User: The target is a hydrogenase maturation protease from Aminiphilus. What is the binding site like, given these sequences?

Target: MRVHVIGYGNPFRQDDGVGHILAPQIATWLAERGETVALHLDHQLLPEVAADLADAEMVFFVDASVASSEAGYMFVPVVPDGGSESLNIHSFGPGWILRLAEELGHPLREAWMLSVSGVSFDFDDALTPECAERVAAAFAAFRKWWEERKAVEPPRK

Starting binder: QETYDEKFPRLVLMLIKATKLSKTASPEYVDGLFEELIEEIKEVIAELEKDPEAQEELKFFRSLLVLTKKVYRKVQEERRRRQ

Predicted structure:
């Protein structure tokens, strides 16, 4: 399967660096399991990413969140954004990347968002210890989810 | 007077429109739409390059220009394959 993994955030803002740590872990793990993986690392999602996904069968968006979660992370499907009122520089995100890809003629089969709850976003290049534990939990959850999905999914032709 | 927050979605919608029309409209009309879109995005970039406080906006419009050019090239390539 051709998979794109996109990590984004500012790696010099402590826990906003989650995407730059977790996305490579996911990409490496998927490649070791025989998937064809493209890894993208950016400070933010930009419109040109929509063109980079033209060959993707599955996309994982990986970033930090300021929102609290009991698990320390969220793993949810992404759907194309439906409204023009959400289209602006300040709210440009995974939903609009999928919308652009669709409108430009290469709708994605499937996309997921894996966001990890950050603790601190000060100027520092290391994750807080609490956030590092959340990253480890998110990665374990991703691996379990992938294995369970592949166990019930028919072989691709 | 249109702000950058208003320009960005308008230009994105123009790209979507030009891309959809590339499948049914004349090559001359489609080329005109893409060339006008590219020129307008370049004008916005030139304004933003003069504003040290608009660095995030500049990144987004530069990326939109890259995307627009990639889409236009693909449209032109598909046109050649049909000839």
């Amino acid at each position: 399967m051709r998979v794109h993994v996109i990590g984004y955030g500012n790696p010099f803002r402590q826990d906003d660096g989650v995407g730059h740590i977790l996305a490579p872990q996911i990409a490496t793990w998927l490649a070791e399991r025989g998937e064809t993986v493209a890894l993208h690392l950016d400070h933010q999602l930009l419109p040109e990413v929509a063109a980079d996904l033209a060959d993707a069968e599955m996309v994982f968006f990986v970033d930090a969140s300021v929102a609290s979660s009991e698990a320390g992370y969220m793993f949810v499907p992404v759907v194309p954004d439906g409204g023009s009122e959400s289209l602006n520089i300040h709210s440009f995100g995974p939903g609009w990347i999928l919308r652009l890809a669709e409108e430009l003629g290469h709708p994605l089969r499937e996309a997921w968002m894996l966001s990890v709850s950050g603790v601190s976003f000060d100027f520092d290049d290391a994750l807080t210890p609490e956030c590092a534990e959340r990253v480890a939990a998110a990665f374990a959850a991703f691996r379990k989810w992938w294995e369970e999905r592949k166990a019930v999914e028919p072989p691709r032709k | 007077q249109e702000t950058y927050d208003e320009k960005f979605p308008r230009l994105v919608l123009m790209l979507i429109k030009a891309t959809k029309l590339s499948k049914t409209a004349s090559p001359e009309y489609v080329d005109g739409l893409f060339e006008e879109l590219i020129e307008e995005i370049k004008e916005v970039i030139a304004e933003l390059e003069k504003d040290p406080e608009a660095q995030e906006e500049l990144k987004f419009f530069r990326s939109l220009l890259v995307l627009t050019k990639k889409v236009y090239r693909k449209v032109q390539e598909e046109r050649r394959r049909r000839q």

Advisor: The site combines a greasy patch, including the target's L46, P47, L87, I89, F92 and L104, with the acidic E48, D52 and E103. The binder meets it with helices 1 and 3. All structures and binding effects here are predictions from computer-modelled interfaces, not measurements.

User: With P to A at position 9 and L to A at position 65, does the binder hold the target more tightly or more loosely?

Advisor: Neither; predicted binding is about the same. Alanine at 9 rests against the target's L87 as proline does, and position 65 has no lasting target contact either way. The starting design remains the running best.

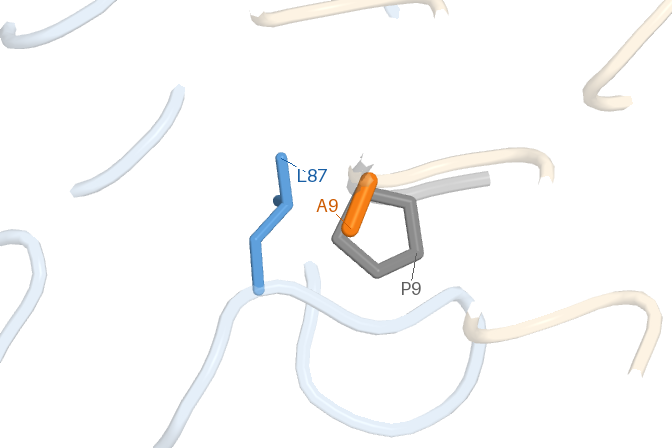
P to A at position 9 near the target's L87, with the old side chain gray, the new one orange and target residues blue. Dashes in these pictures mark polar contacts in a single prediction; only those that persist from model to model count as bonds in the text.

User: Is binding lost with F to N at position 8 and K to L at position 59?

Advisor: Yes, predicted binding declines sharply. The binder's F8 nestles among the target's P47, L87, I89 and F92, whereas asparagine only grazes L87, and the binder shifts. Position 59 stays peripheral, so losing the aromatic ring from a greasy surface is the likelier cause.

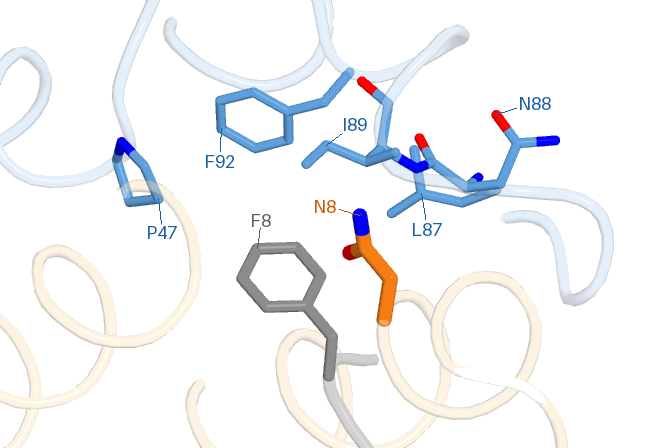
F to N at position 8, with the target's P47, L87, I89 and F92.

User: Does the binder bind better with F to L at both positions 8 and 60?

Advisor: No, it is predicted to bind far worse. Leucine at 8 keeps only the target's I89. The binder's F60 lies against the target's L46, P47, I89 and F92, but leucine there hardly reaches the surface. Being hydrophobic seems insufficient without the rings' size and shape.

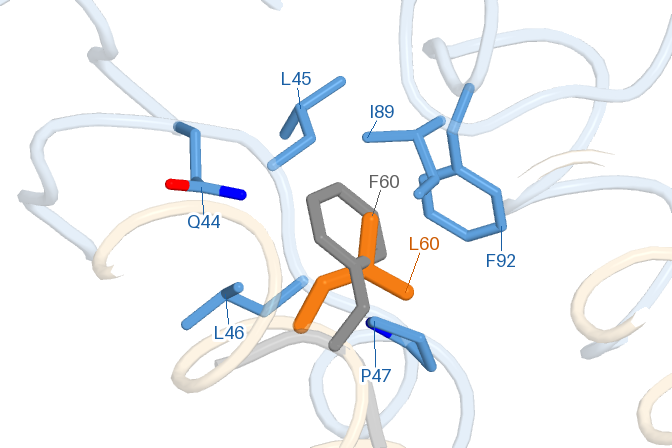
F to L at position 60, with the target's L46, P47, I89 and F92.

User: Is the candidate with K to R at position 20 and E to M at position 56 going to bind worse?

Advisor: No, better, by prediction. Methionine at 56 trades a hydrogen bond to the target's Q44 for packing against I89 and H90, plausibly burying more nonpolar surface. Arginine at 20 keeps the salt bridge to the target's E103, though it nears the like-charged R99. Either substitution could be responsible, and both carry forward in the new running best.

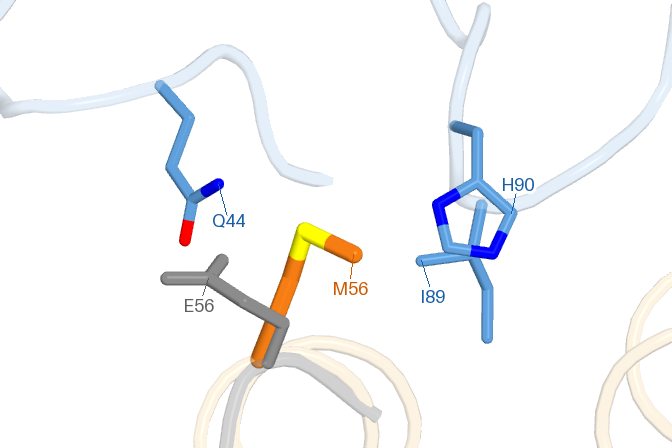
E to M at position 56, with the target's Q44, I89 and H90.

User: Do D to G at position 5 and K to Q at position 74 improve binding?

Advisor: No, the predicted effect is roughly neutral. Glycine gives up the binder's D5 hydrogen bond to the target's H90, while glutamine adds one to the backbone of the target's L104. These may offset each other, or both may matter little. Neither is kept.

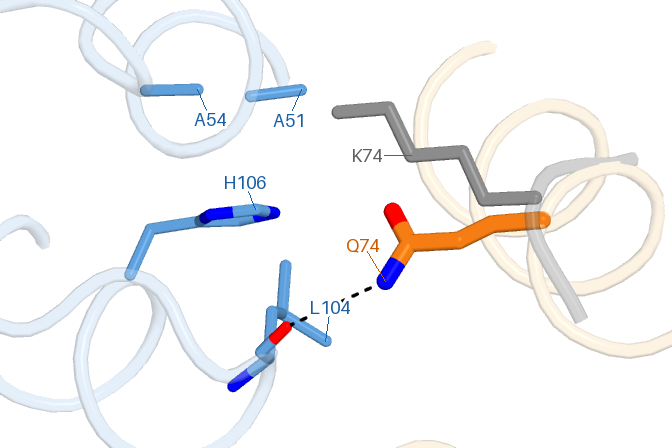
K to Q at position 74, with the target's L104 and H106.

User: Is binding tighter or looser with V to S at position 12 and V to I at position 71?

Advisor: Looser than the running best, the prediction says. Position 12 still touches the target's L87, and position 71 its L104, so the contacts don't explain the drop. A hydroxyl beside leucine, or extra bulk at 71, might be unfavorable.

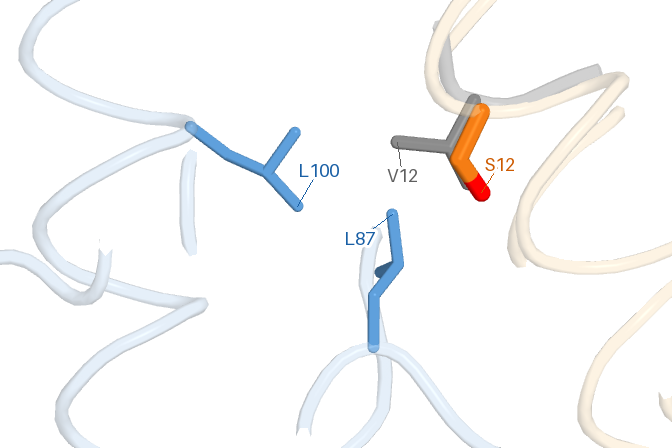
V to S at position 12, with the target's L87 and L100.

User: Is binding lost with I to R at position 16, F to S at position 61 and S to Y at position 63?

Advisor: Yes, predicted binding falls steeply. The binder's small S63 hydrogen-bonds to the target's E48, including its backbone. Tyrosine loses those bonds and reaches the target's Q44 instead, and the binder moves, suggesting crowding. Arginine at 16 gains a salt bridge to the target's E103 but leaves L100, and serine at 61 loses the target's I89, so each may contribute.

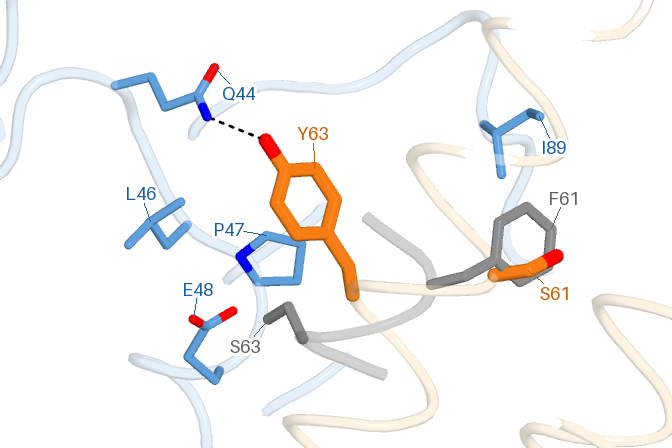
S to Y at position 63 and F to S at position 61, with the target's Q44, E48 and I89.

User: Is binding better with Y to Q at position 4, P to A at position 9 and S to I at position 63?

Advisor: No, far worse in the prediction, with no reliable placement of the binder. Alanine at 9 is tolerated earlier, and the binder's Y4 only brushes the target's I89. Suspicion therefore falls on isoleucine at 63, which has no hydroxyl for the target's E48.

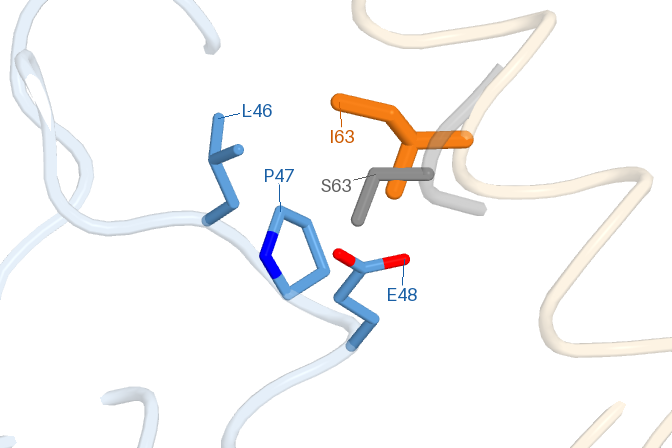
S to I at position 63, with the target's L46, P47 and E48.

User: Will D to N at position 5, R to K at position 20 and F to L at position 61 make binding worse?

Advisor: Yes, worse, as modelled. Asparagine at 5 loses the hydrogen bond to the target's H90, and leucine at 61 no longer reaches its I89. Lysine at 20 still pairs with the target's E103. Since the earlier candidate lacking the H90 bond holds level, positions 61 and 20 may matter more.

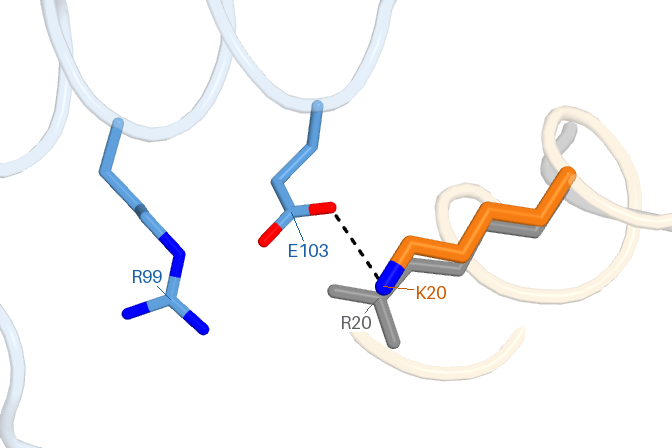
R to K at position 20, with the target's R99 and E103.

User: Do F to S at position 60 and K to R at position 74 improve binding?

Advisor: No, they make predicted binding much worse. Serine at 60 hydrogen-bonds to the target's Q44 and still touches I89, but abandons L46, P47 and F92. Arginine at 74 bonds to the target's L104 backbone. The new polar contacts apparently cannot replace a buried ring.

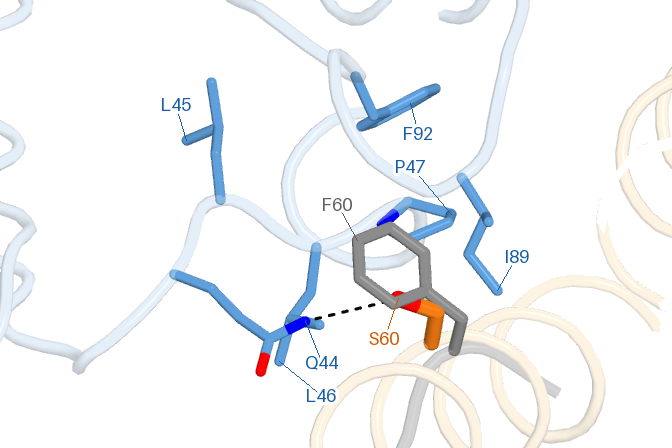
F to S at position 60, with the target's Q44, L46, P47, I89 and F92.

User: Is binding tighter or looser with L to Q at position 13, L to T at position 67 and V to I at position 71?

Advisor: Much looser, by prediction. The binder's L67 fits among the target's P47, E48, A51 and L104, while threonine offers only a hydrogen bond to the E48 backbone. Glutamine at 13 loses the target's L87, and isoleucine at 71 stays on its L104. Lost nonpolar packing is the probable cost.

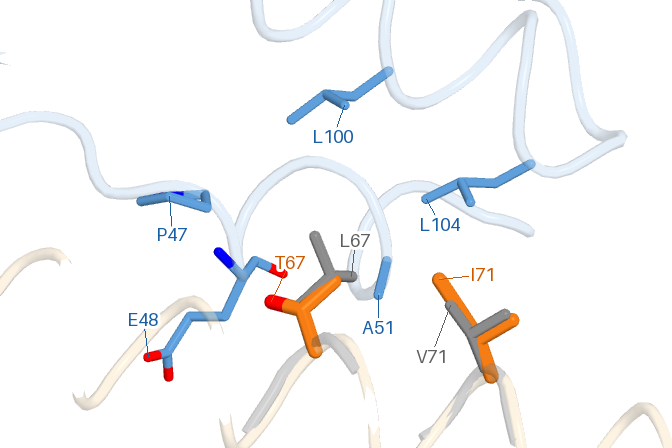
L to T at position 67 and V to I at position 71, with the target's P47, E48, A51 and L104.

User: Is binding lost with K to H at position 59, V to S at position 66 and L to V at position 67?

Advisor: Yes, computed binding declines. Valine at 67 keeps the target's P47 and E48 but falls short of A51 and L104. Serine at 66 only skims the target's E48, and position 59 remains marginal. The shorter or more polar side chains seem to cover this patch poorly.

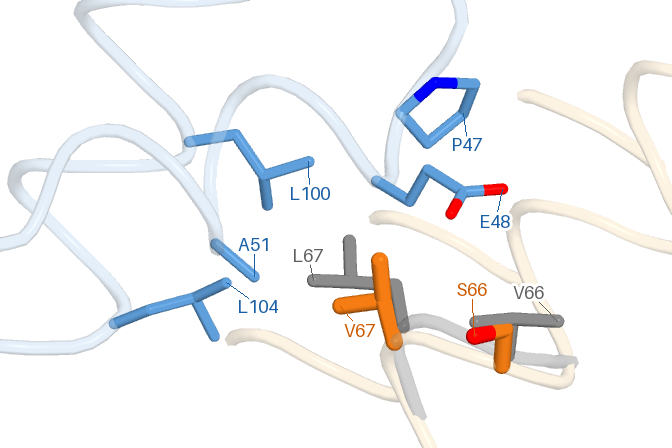
L to V at position 67 and V to S at position 66, with the target's P47, E48, A51 and L104.

User: Does the binder bind better with S to M at position 63 and L to H at position 67?

Advisor: No, predicted binding is far worse, and the binder's position is too uncertain to read contacts. Methionine removes the hydroxyl that bonds to the target's E48, while histidine puts a polar ring where leucine packs. Either could spoil the fit.

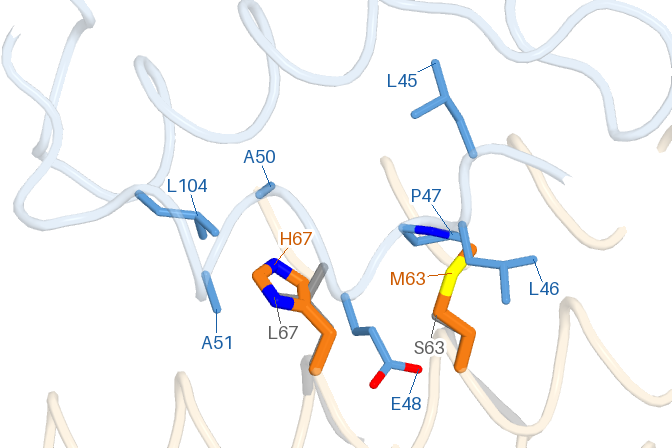
L to H at position 67 and S to M at position 63, overlaid on the earlier design's pose near the target's P47, E48 and A51.

User: Is the candidate with D to S at position 5, F to S at position 8 and K to S at position 59 going to bind worse?

Advisor: Yes, worse, in the model. Serine at 8 only grazes the target's I89, giving up P47, N88 and F92. Serine at 5 loses the bond to the target's H90, and position 59 changes little. The missing ring is again the likeliest cause.

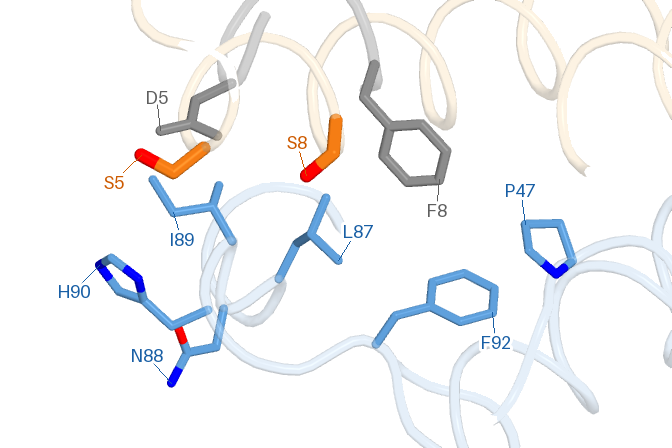
F to S at position 8 and D to S at position 5, with the target's P47, I89, H90 and F92.

User: Do I to P at position 16 and R to S at position 20 improve binding?

Advisor: No, they weaken predicted binding greatly. Proline at 16 still touches the target's E103 but loses L100, and it may distort helix 1 because it cannot donate a backbone hydrogen bond. Serine at 20 also forfeits the salt bridge to E103.

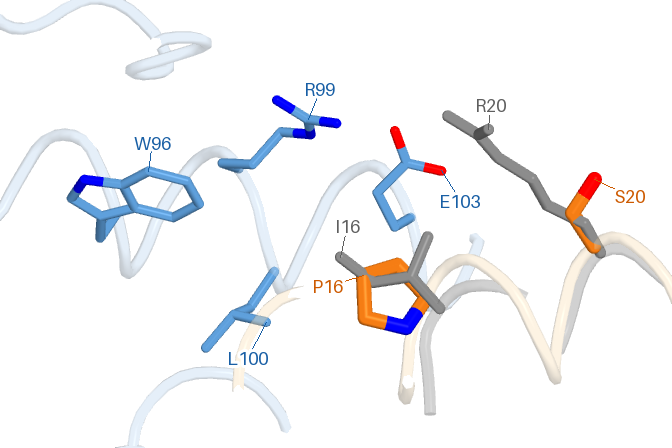
I to P at position 16 and R to S at position 20, with the target's L100 and E103.

User: Is binding tighter or looser with F to L at position 8, F to I at position 60 and L to M at position 67?

Advisor: Far looser, as predicted. Leucine at 8 retains the target's I89 and F92 but not P47 or N88, and isoleucine at 60 reaches only F92. Methionine at 67 preserves leucine's contacts apart from the target's A51, so the lost rings probably account for most of the decline.

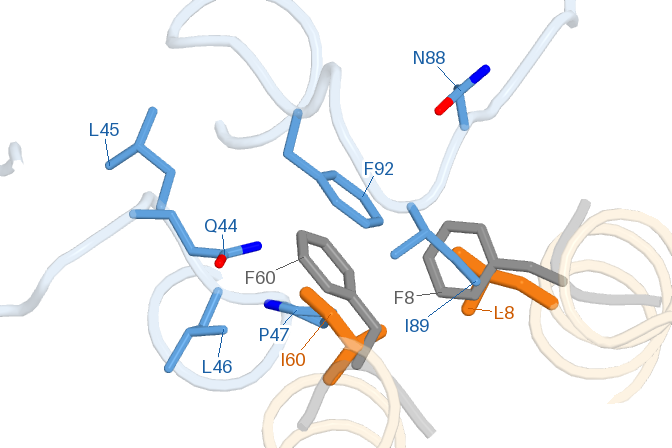
F to I at position 60 and F to L at position 8, with the target's P47, I89 and F92.

User: Is binding lost with S to R at position 63 and L to Y at position 67?

Advisor: Yes, predicted binding drops heavily, and no dependable binding arrangement emerges. Arginine might seem suited to the target's acidic E48, but both new side chains are bulkier and probably crowd this close approach.

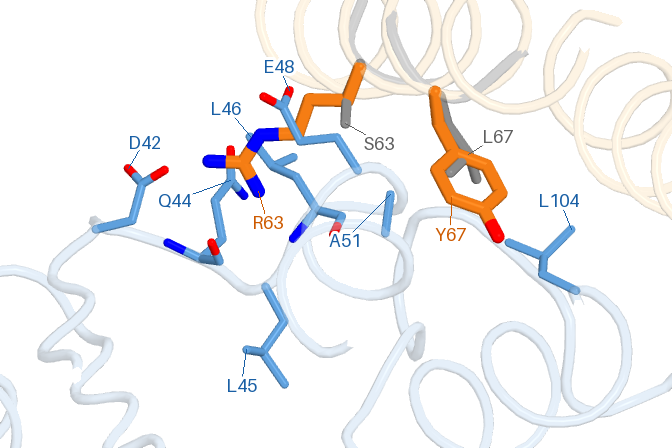
L to Y at position 67 and S to R at position 63, overlaid on the earlier design's pose near the target's L46, E48 and A51.

User: Does the binder bind better with L to M at position 13, T to L at position 19 and V to A at position 71?

Advisor: Yes, better, by prediction. Threonine at 19 touches the target's L104, while leucine lies across both E103 and L104. Alanine at 71 and the binder's L67 draw back from L104, and methionine at 13 loosens its contact with the target's L87 while brushing W96. Leucine at 19 may take over covering L104, though its effect isn't isolated. All three carry forward in the new running best.

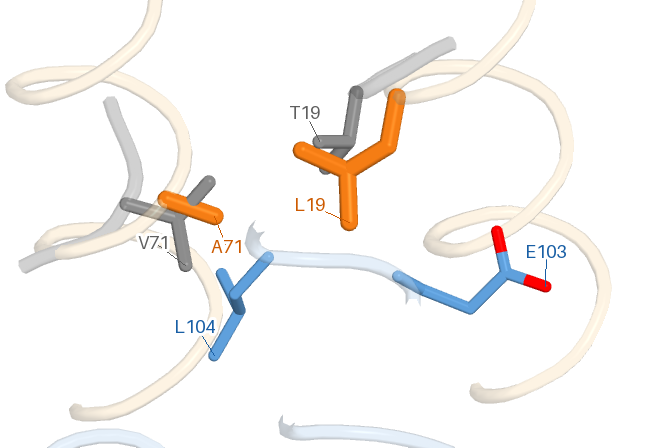
T to L at position 19 and V to A at position 71, with the target's E103 and L104.

User: Will P to G at position 9 and K to L at position 74 make binding worse?

Advisor: No, predicted binding is about equal. Glycine at 9 only skims the target's L87 and N88, and leucine at 74 swaps packing on the target's H106 for a light touch on L104. Both positions look tolerant, and the running best stands.

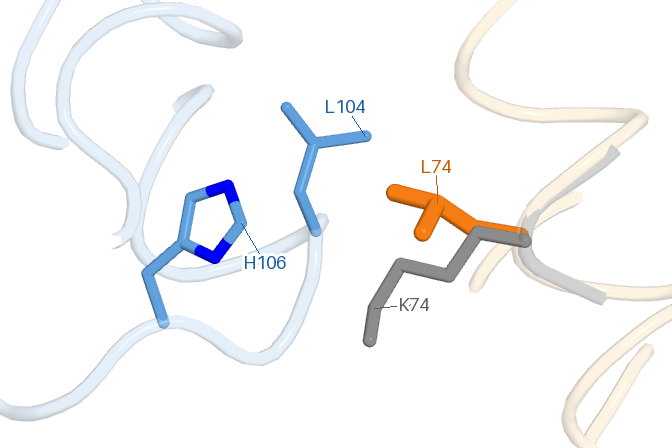
K to L at position 74, with the target's L104 and H106.

User: Which design is best overall?

Advisor: It combines L to M at position 13, T to L at 19, K to R at 20, E to M at 56 and V to A at 71. It is predicted to bind better than the start, with a confidently modelled interface.

Its sequence is: QETYDEKFPRLVMMLIKALRLSKTASPEYVDGLFEELIEEIKEVIAELEKDPEAQMELKFFRSLLVLTKKAYRKVQEERRRRQ

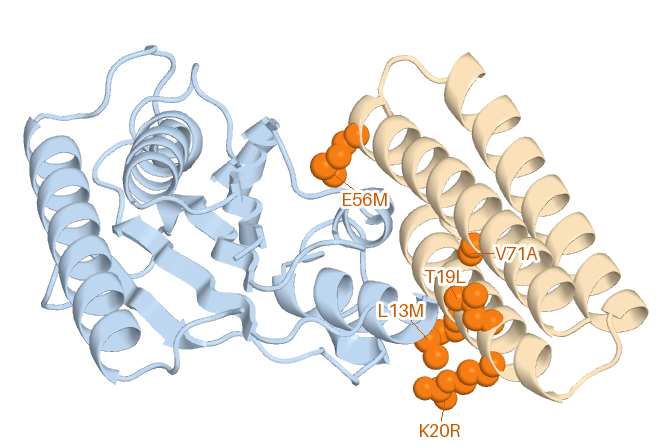
The final complex, with the target pale blue, the binder pale orange and side chains differing from the start as orange spheres.

User: What does this target want from a binder?

Advisor: The predictions favor phenylalanines at binder positions 8 and 60, covering the target's P47, I89 and F92. They favor a small hydrogen-bonding serine at 63 against the target's E48, and leucine at 67 beside its P47 and A51. Every candidate altering one of these four fares worse, though always alongside other substitutions.

Around that core, they favor nonpolar side chains at binder positions 12, 16, 61 and 66, and a positive charge at 20 for the target's E103. Methionine at 56 near the target's I89, and leucine at 19 with alanine at 71 around its L104, belong to the favored combinations. Binder positions 5, 9, 65 and 74 appear more forgiving.

The predictions argue against replacing the two rings with smaller side chains, adding bulk at 63, putting short, polar or aromatic residues at 67, and placing proline at 16 within helix 1.